# Mutating a nanobody against the bacterial protease Prp

The target is the bacterial ribosomal processing cysteine protease Prp.

Target sequence: MITAEFNYGRNGVLKSFVFSGHDNSGPRGENVICAAASALALNFSQSVVKLLKLRLTGEIKEGLINLSTAEEAGAESAEGLRLLTASVRLGFTSINEKYGEVIKIIETIKD

Starting nanobody, numbered sequentially along the chain: EVQLVESGGGLVQAGGSLRLSCVASGIIKPDSIMAWYRQPPGNERDWVATIHKTRTFYADSVKGRFTVSRDNAKNTLYLQMNSLEPEDTATYYCWDVRLFIWGQGTLVTVSS

All structures and binding effects described here are predicted by computer, not measured in the laboratory.

## 1. Positions 33 and 55

What happens with glutamate in place of both Ile33 and Arg55? The binder's Ile33, in CDR1, rests against the target's Tyr8, Glu107, Thr108 and Ile109, while Arg55, in CDR2, hydrogen-bonds to the backbone of Ile109.

Result: The mutant is predicted to bind far more weakly, and no reliable complex emerges. Both mutations bring negative charge toward a partly hydrophobic surface with acidic residues of its own, a plausible mismatch, though their effects cannot be separated.

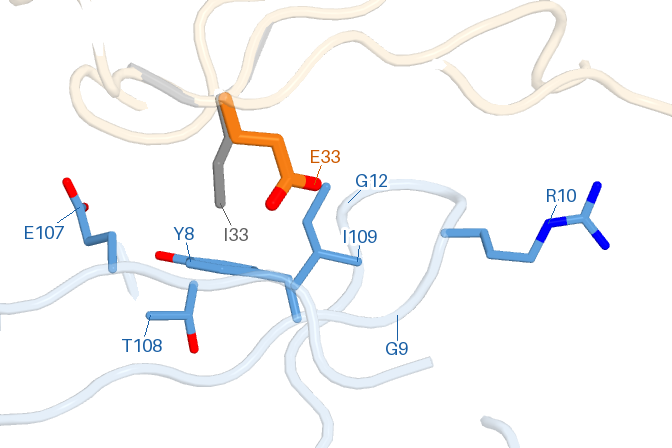
Glutamate in place of Ile33, overlaid on the earlier pose near target Tyr8, Glu107 and Ile109, with the old side chain gray, the new one orange and target residues blue. Here and below, any dashes link polar atoms that lie close in one sampled model; only those that persist from model to model count as bonds in the text.

## 2. Position 52

How does tyrosine in place of His52 fare? This CDR2 histidine lies against the target's Ile109.

Result: Computed binding is about the same, so histidine stays. The larger ring reaches target Thr108 as well as Ile109, but the binder's Phe57 loses touch with target Asp111, and the small changes may cancel.

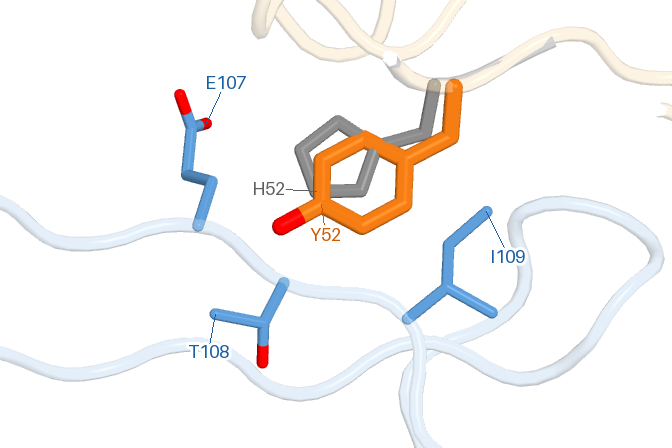
Tyrosine in place of His52, beside target Glu107, Thr108 and Ile109.

## 3. Position 99

What does methionine in place of Leu99 do? The leucine, in CDR3, only grazes Arg82 on a target helix.

Result: Predicted binding is stronger, and this mutant becomes the working design. Met99 merely brushes target Ala86, so its own contacts explain little. The benefit may be indirect: the binder's Phe100 now reaches target Leu90, and its Arg98 no longer holds a positive charge close to that of target Arg89.

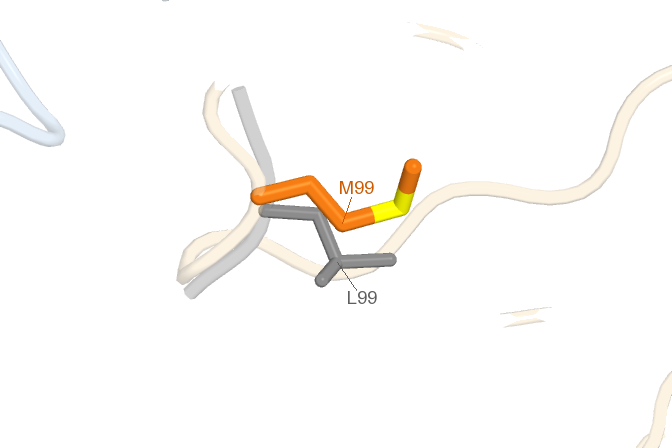
Methionine in place of Leu99, with no target residue near enough to draw.

## 4. Positions 55 and 57

What follows from serine in place of Arg55 and tryptophan in place of Phe57? In CDR2, Arg55 bonds to the target's Ile109 backbone, and Phe57 packs against target Arg10, Ile109 and Asp111.

Result: The modelled interface deteriorates, and the pair is dropped. Ser55 makes no lasting contact, Trp57 keeps Arg10 and Ile109 but misses Asp111, and the binder's Trp102 lets go of target Glu79. Serine is probably too short to replace the arginine's hydrogen bond, but either mutation could be responsible.

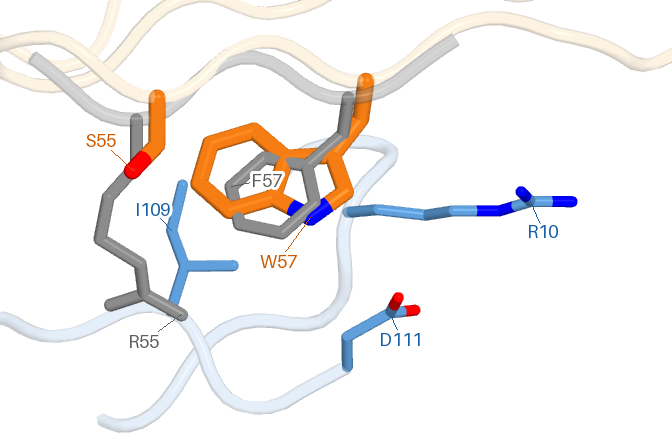
Tryptophan in place of Phe57 and serine in place of Arg55, with target Arg10, Ile109 and Asp111.

## 5. Positions 52 and 57

What about valine in place of His52 together with proline in place of Phe57? Both original rings touch the target's Ile109, and Phe57 also meets Arg10 and Asp111.

Result: This mutant underperforms badly in silico, with no dependable placement on the target. Removing both rings probably uncovers Ile109, and proline may also distort the CDR2 backbone.

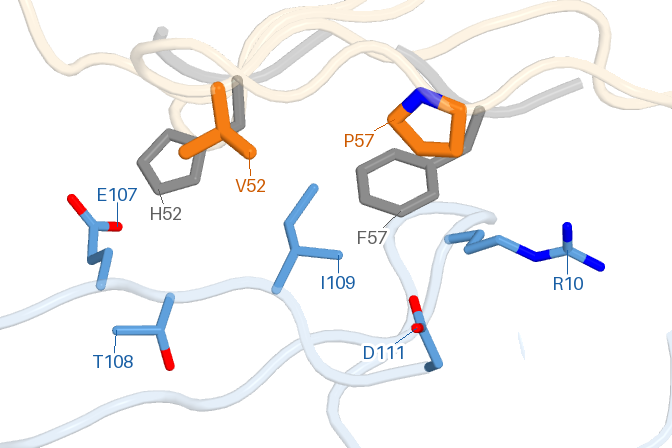
Proline in place of Phe57 and valine in place of His52, near target Arg10, Thr108, Ile109 and Asp111.

## 6. Position 98

How does glutamine in place of Arg98 affect the interface? This CDR3 arginine packs against the target's Arg89.

Result: Predicted binding hardly moves, and the working design is unchanged. Gln98 keeps the Arg89 contact and adds one with target Glu107. A neutral amide should suit a spot between opposite charges, but here it brings no clear gain.

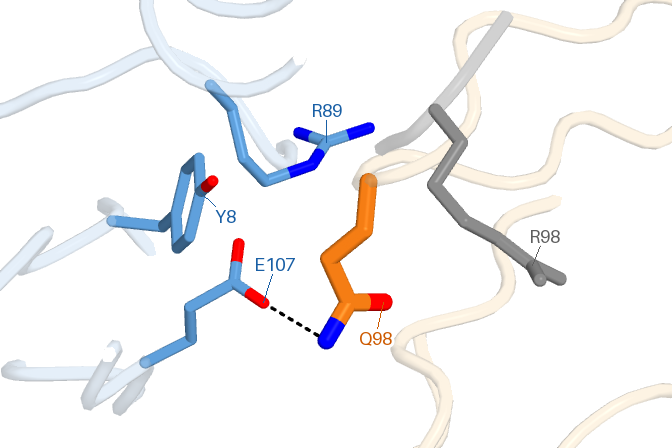
Glutamine in place of Arg98, with target Tyr8, Arg89 and Glu107.

## 7. Position 57

What is the effect of serine in place of Phe57? The ring spans the target's Arg10, Ile109 and Asp111.

Result: Computed binding goes down sharply, and the model finds no trustworthy arrangement of the two proteins. This single mutation shows how much depends on position 57. A small polar side chain presumably cannot bridge the Arg10 loop and the Ile109 strand.

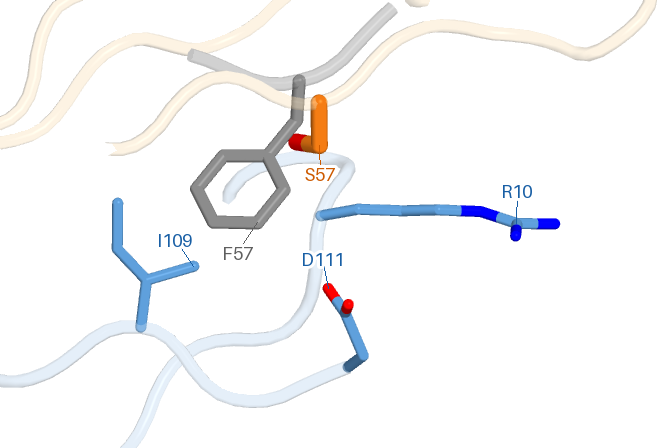
Serine in place of Phe57, near target Arg10, Ile109 and Asp111.

## 8. Positions 52 and 98

What comes of phenylalanine in place of His52 along with glutamine in place of Arg98? The histidine touches target Ile109, and the arginine touches target Arg89.

Result: The mutant outperforms the working design in silico, and both mutations are carried forward. Phe52 covers Thr108 and Ile109, while Gln98 meets Arg89 and Glu107. Glutamine alone made no difference, which points to the hydrophobic ring or to the combination. Tyrosine at 52 reached the same residues without a gain, so contacts alone do not explain the result.

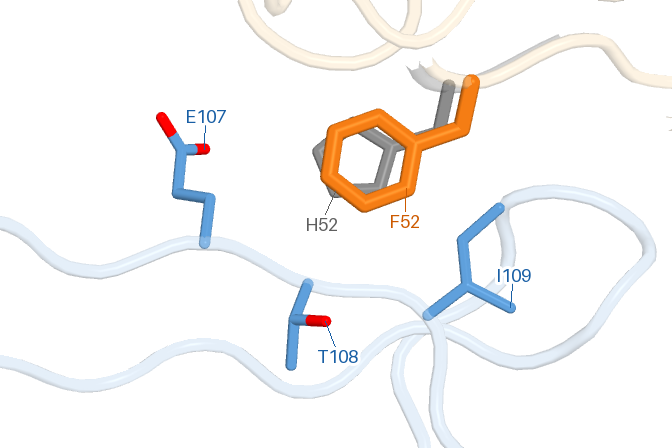
Phenylalanine in place of His52, beside target Glu107, Thr108 and Ile109.

## 9. Position 50

What changes with serine in place of Thr50? This CDR2 threonine hydrogen-bonds to the backbone of the target's Arg10.

Result: Predicted binding is much weaker, so threonine stays. Ser50 makes the same hydrogen bond, yet CDR3 gives up contacts with target Gly12, Arg82 and Glu107. Threonine's methyl group may help seat the binder, although these shifts do not fully account for so large a loss.

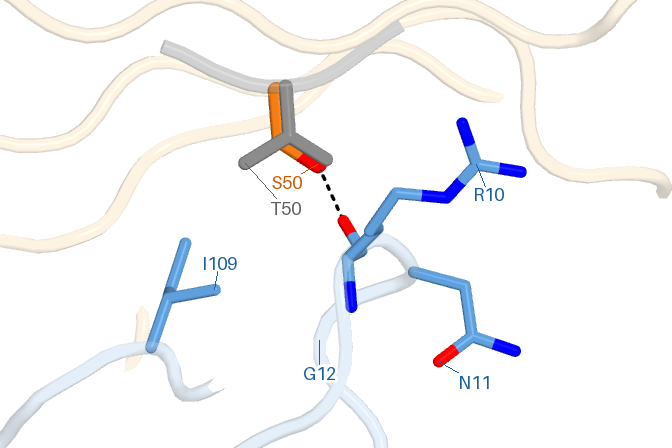
Serine in place of Thr50, with target Arg10, Asn11, Gly12 and Ile109.

## 10. Position 100

How does the design respond to tyrosine in place of Phe100? This CDR3 ring sits on the target helix, against Arg82, Leu83 and Ala86.

Result: The mutant is predicted to bind more tightly and becomes the working design. Tyr100 touches the same residues, so the contacts offer no clear explanation. Its hydroxyl may suit the polar surroundings of Arg82 while the ring preserves the hydrophobic packing.

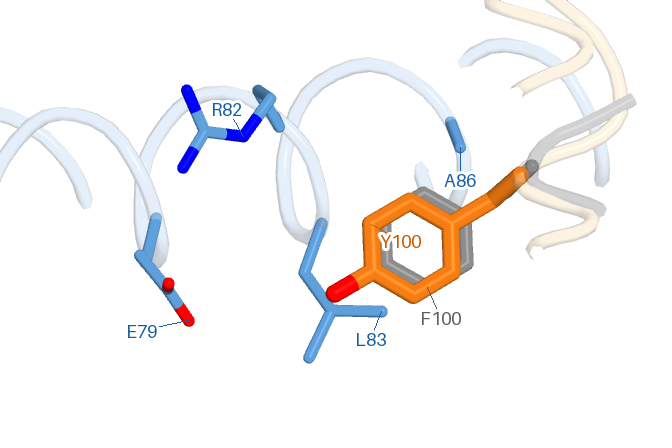
Tyrosine in place of Phe100, with target Glu79, Arg82, Leu83 and Ala86.

## 11. Positions 57 and 100

What happens with isoleucine in place of Phe57 and phenylalanine in place of Tyr100? Phe57 contacts target Arg10, Ile109 and Asp111, and Tyr100 contacts Arg82, Leu83 and Ala86.

Result: The modelled interface deteriorates severely, and neither mutation is kept. Ile57 reaches only Arg10, whereas Phe100 retains the helix contacts and adds Glu79. Undoing the earlier tyrosine gain probably costs something, but the size of the drop suggests that losing the ring at 57 matters too.

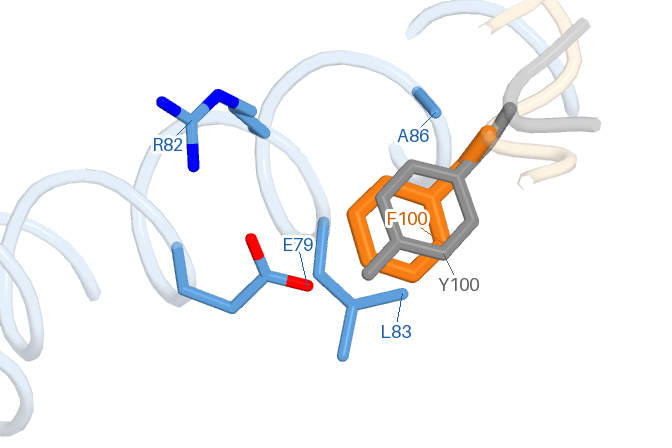
Phenylalanine in place of Tyr100, with target Glu79, Arg82, Leu83 and Ala86.

## 12. Position 58

What does isoleucine in place of Tyr58 change? This CDR2 residue hydrogen-bonds to target Arg10 through its own backbone.

Result: The mutant performs about equally in silico, and tyrosine is retained. Ile58 forms the same bond, as expected for an interaction that does not use the side chain.

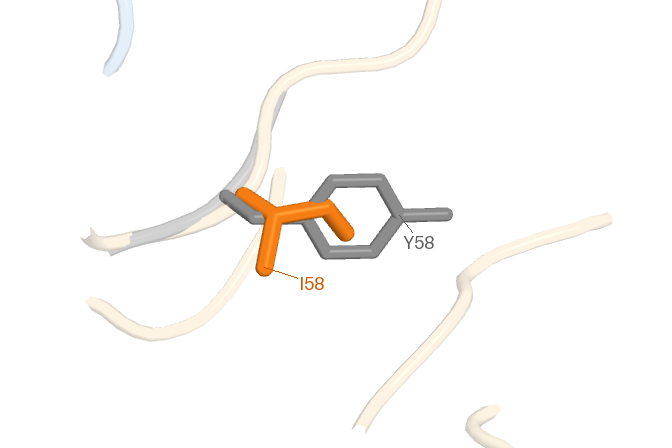
Isoleucine in place of Tyr58, with no target residue within drawing range.

## 13. Positions 58 and 100

How does isoleucine in place of Tyr58 fare alongside lysine in place of Tyr100? The backbone of Tyr58 bonds to target Arg10, while Tyr100 covers target Arg82, Leu83 and Ala86.

Result: Computed binding goes down steeply, and the mutant is set aside. Ile58 keeps its bond and was neutral alone, making lysine the likely cause. Lys100 only skims Arg82, abandoning Leu83 and Ala86 and bringing positive charge to a helix that already carries arginines.

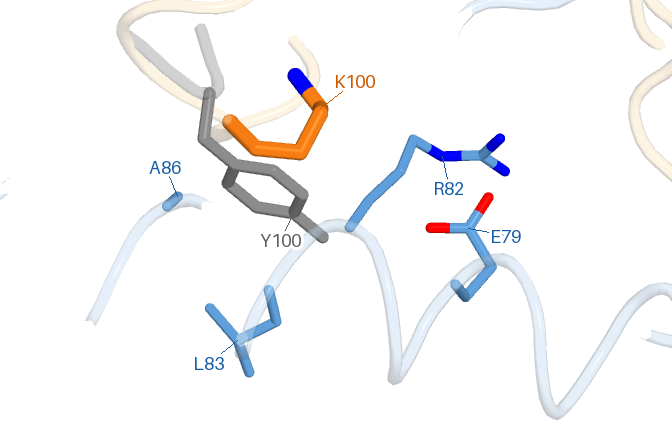
Lysine in place of Tyr100, near target Glu79, Arg82, Leu83 and Ala86.

## 14. Position 50

What about arginine in place of Thr50? The threonine bonds to the backbone of target Arg10.

Result: The mutant is predicted to bind far more weakly, with no convincing docked structure. A long, positive side chain probably crowds the Arg10 loop and may be repelled by it. Together with the serine result, this suggests a site closely fitted to threonine.

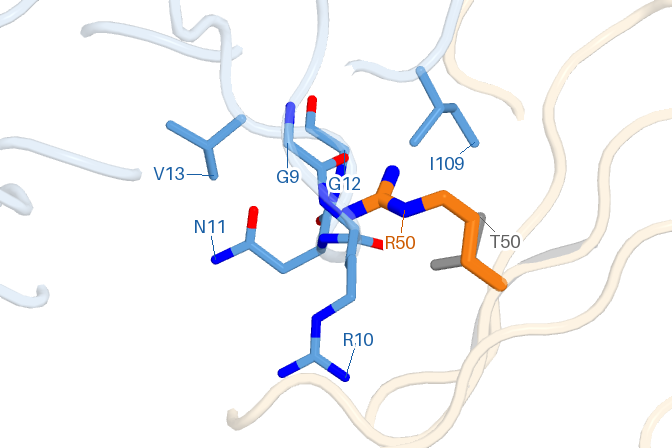
Arginine in place of Thr50, superimposed on the earlier pose near target Arg10, Asn11, Gly12 and Ile109.

## 15. Position 99

What follows from alanine in place of Met99? In the working design, this methionine makes only glancing contact with target Arg89.

Result: Predicted binding is essentially unchanged, and methionine stays. Ala99 has no persistent target contact. The earlier gain at this position may therefore have come from removing leucine more than from anything methionine touches.

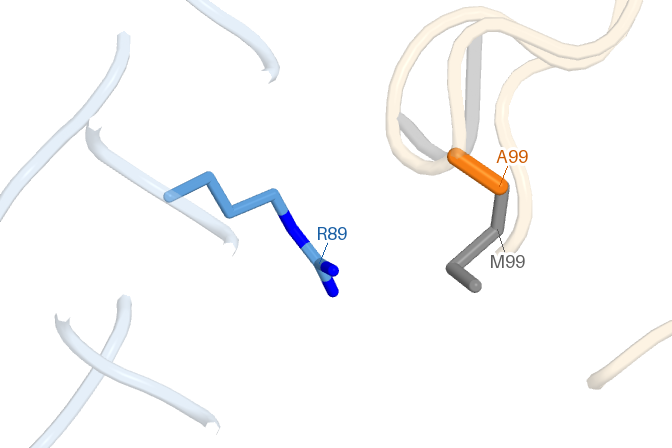
Alanine in place of Met99, with target Arg89.

## 16. Position 100

What is the effect of tryptophan in place of Tyr100? The tyrosine lies on target Arg82, Leu83 and Ala86.

Result: The mutant underperforms by a wide margin in silico and is discarded. Trp100 touches the same residues, so lost contacts do not explain the fall. Its bulkier double ring may fit the helix surface poorly.

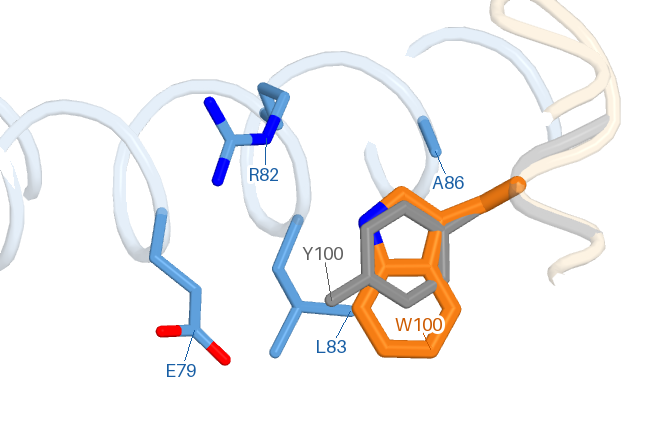
Tryptophan in place of Tyr100, with target Glu79, Arg82, Leu83 and Ala86.

## 17. Position 33

How does methionine in place of Ile33 fare? In the working design, this CDR1 residue packs against target Tyr8 and Ile109.

Result: Computed binding holds level, so isoleucine remains. Met33 keeps both contacts, and the binder's Phe52 gains one with target Glu107. The site seems to accept either hydrophobic shape.

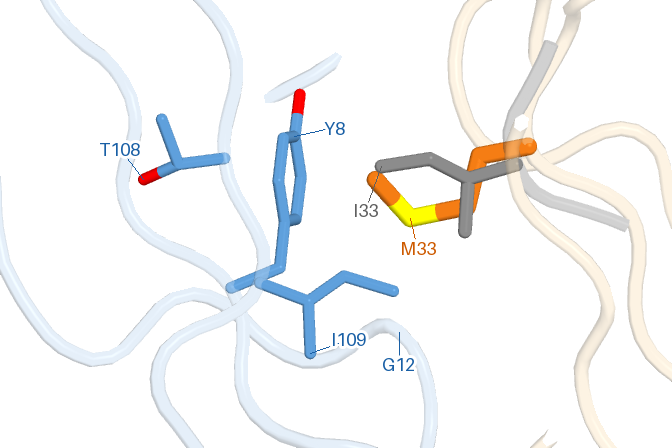
Methionine in place of Ile33, with target Tyr8, Gly12, Thr108 and Ile109.

## The final design

The best design overall is mutant 10, with phenylalanine in place of His52, glutamine in place of Arg98, methionine in place of Leu99 and tyrosine in place of Phe100. Its interface is modelled with confidence, and it is predicted to bind far more tightly than the starting nanobody.

Final sequence: EVQLVESGGGLVQAGGSLRLSCVASGIIKPDSIMAWYRQPPGNERDWVATIFKTRTFYADSVKGRFTVSRDNAKNTLYLQMNSLEPEDTATYYCWDVQMYIWGQGTLVTVSS

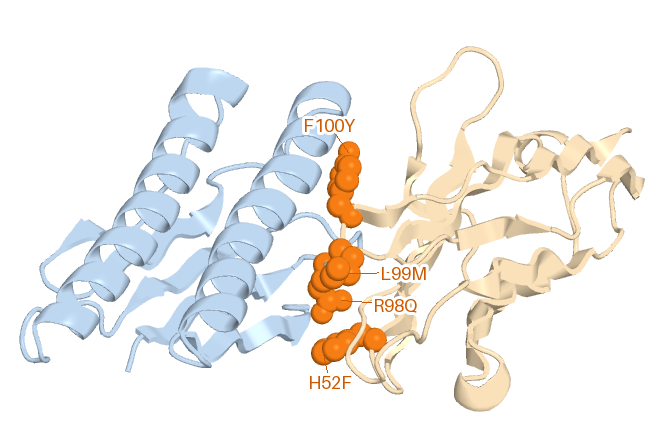
The whole final complex, with the target pale blue, the binder pale orange and the side chains that differ from the start as orange spheres.

## What does Prp want from a binder?

Around the target's Tyr8 and Ile109, the predictions favor hydrophobic cover: isoleucine or methionine at binder position 33, and phenylalanine at 52 and 57. The ring at 57 extends to target Arg10, and every mutant that replaces it does worse. Arg55 adds a hydrogen bond to the Ile109 backbone, though it is never tested alone.

At the target's Arg10 loop, the predictions favor threonine at 50, whose backbone-directed hydrogen bond is joined by those of framework residues Tyr37 and Trp47, both left untested. Position 58 works through its own backbone and tolerates isoleucine.

On the target helix, they favor a single aromatic ring at 100, preferably tyrosine, over Arg82, Leu83 and Ala86. Glutamine fits at 98, packing on Arg89 and hydrogen-bonding to Glu107, while 99 can be methionine or alanine.

The predictions argue against serine or arginine at 50, small or non-aromatic side chains at 57, lysine or tryptophan at 100, and paired glutamates at 33 and 55.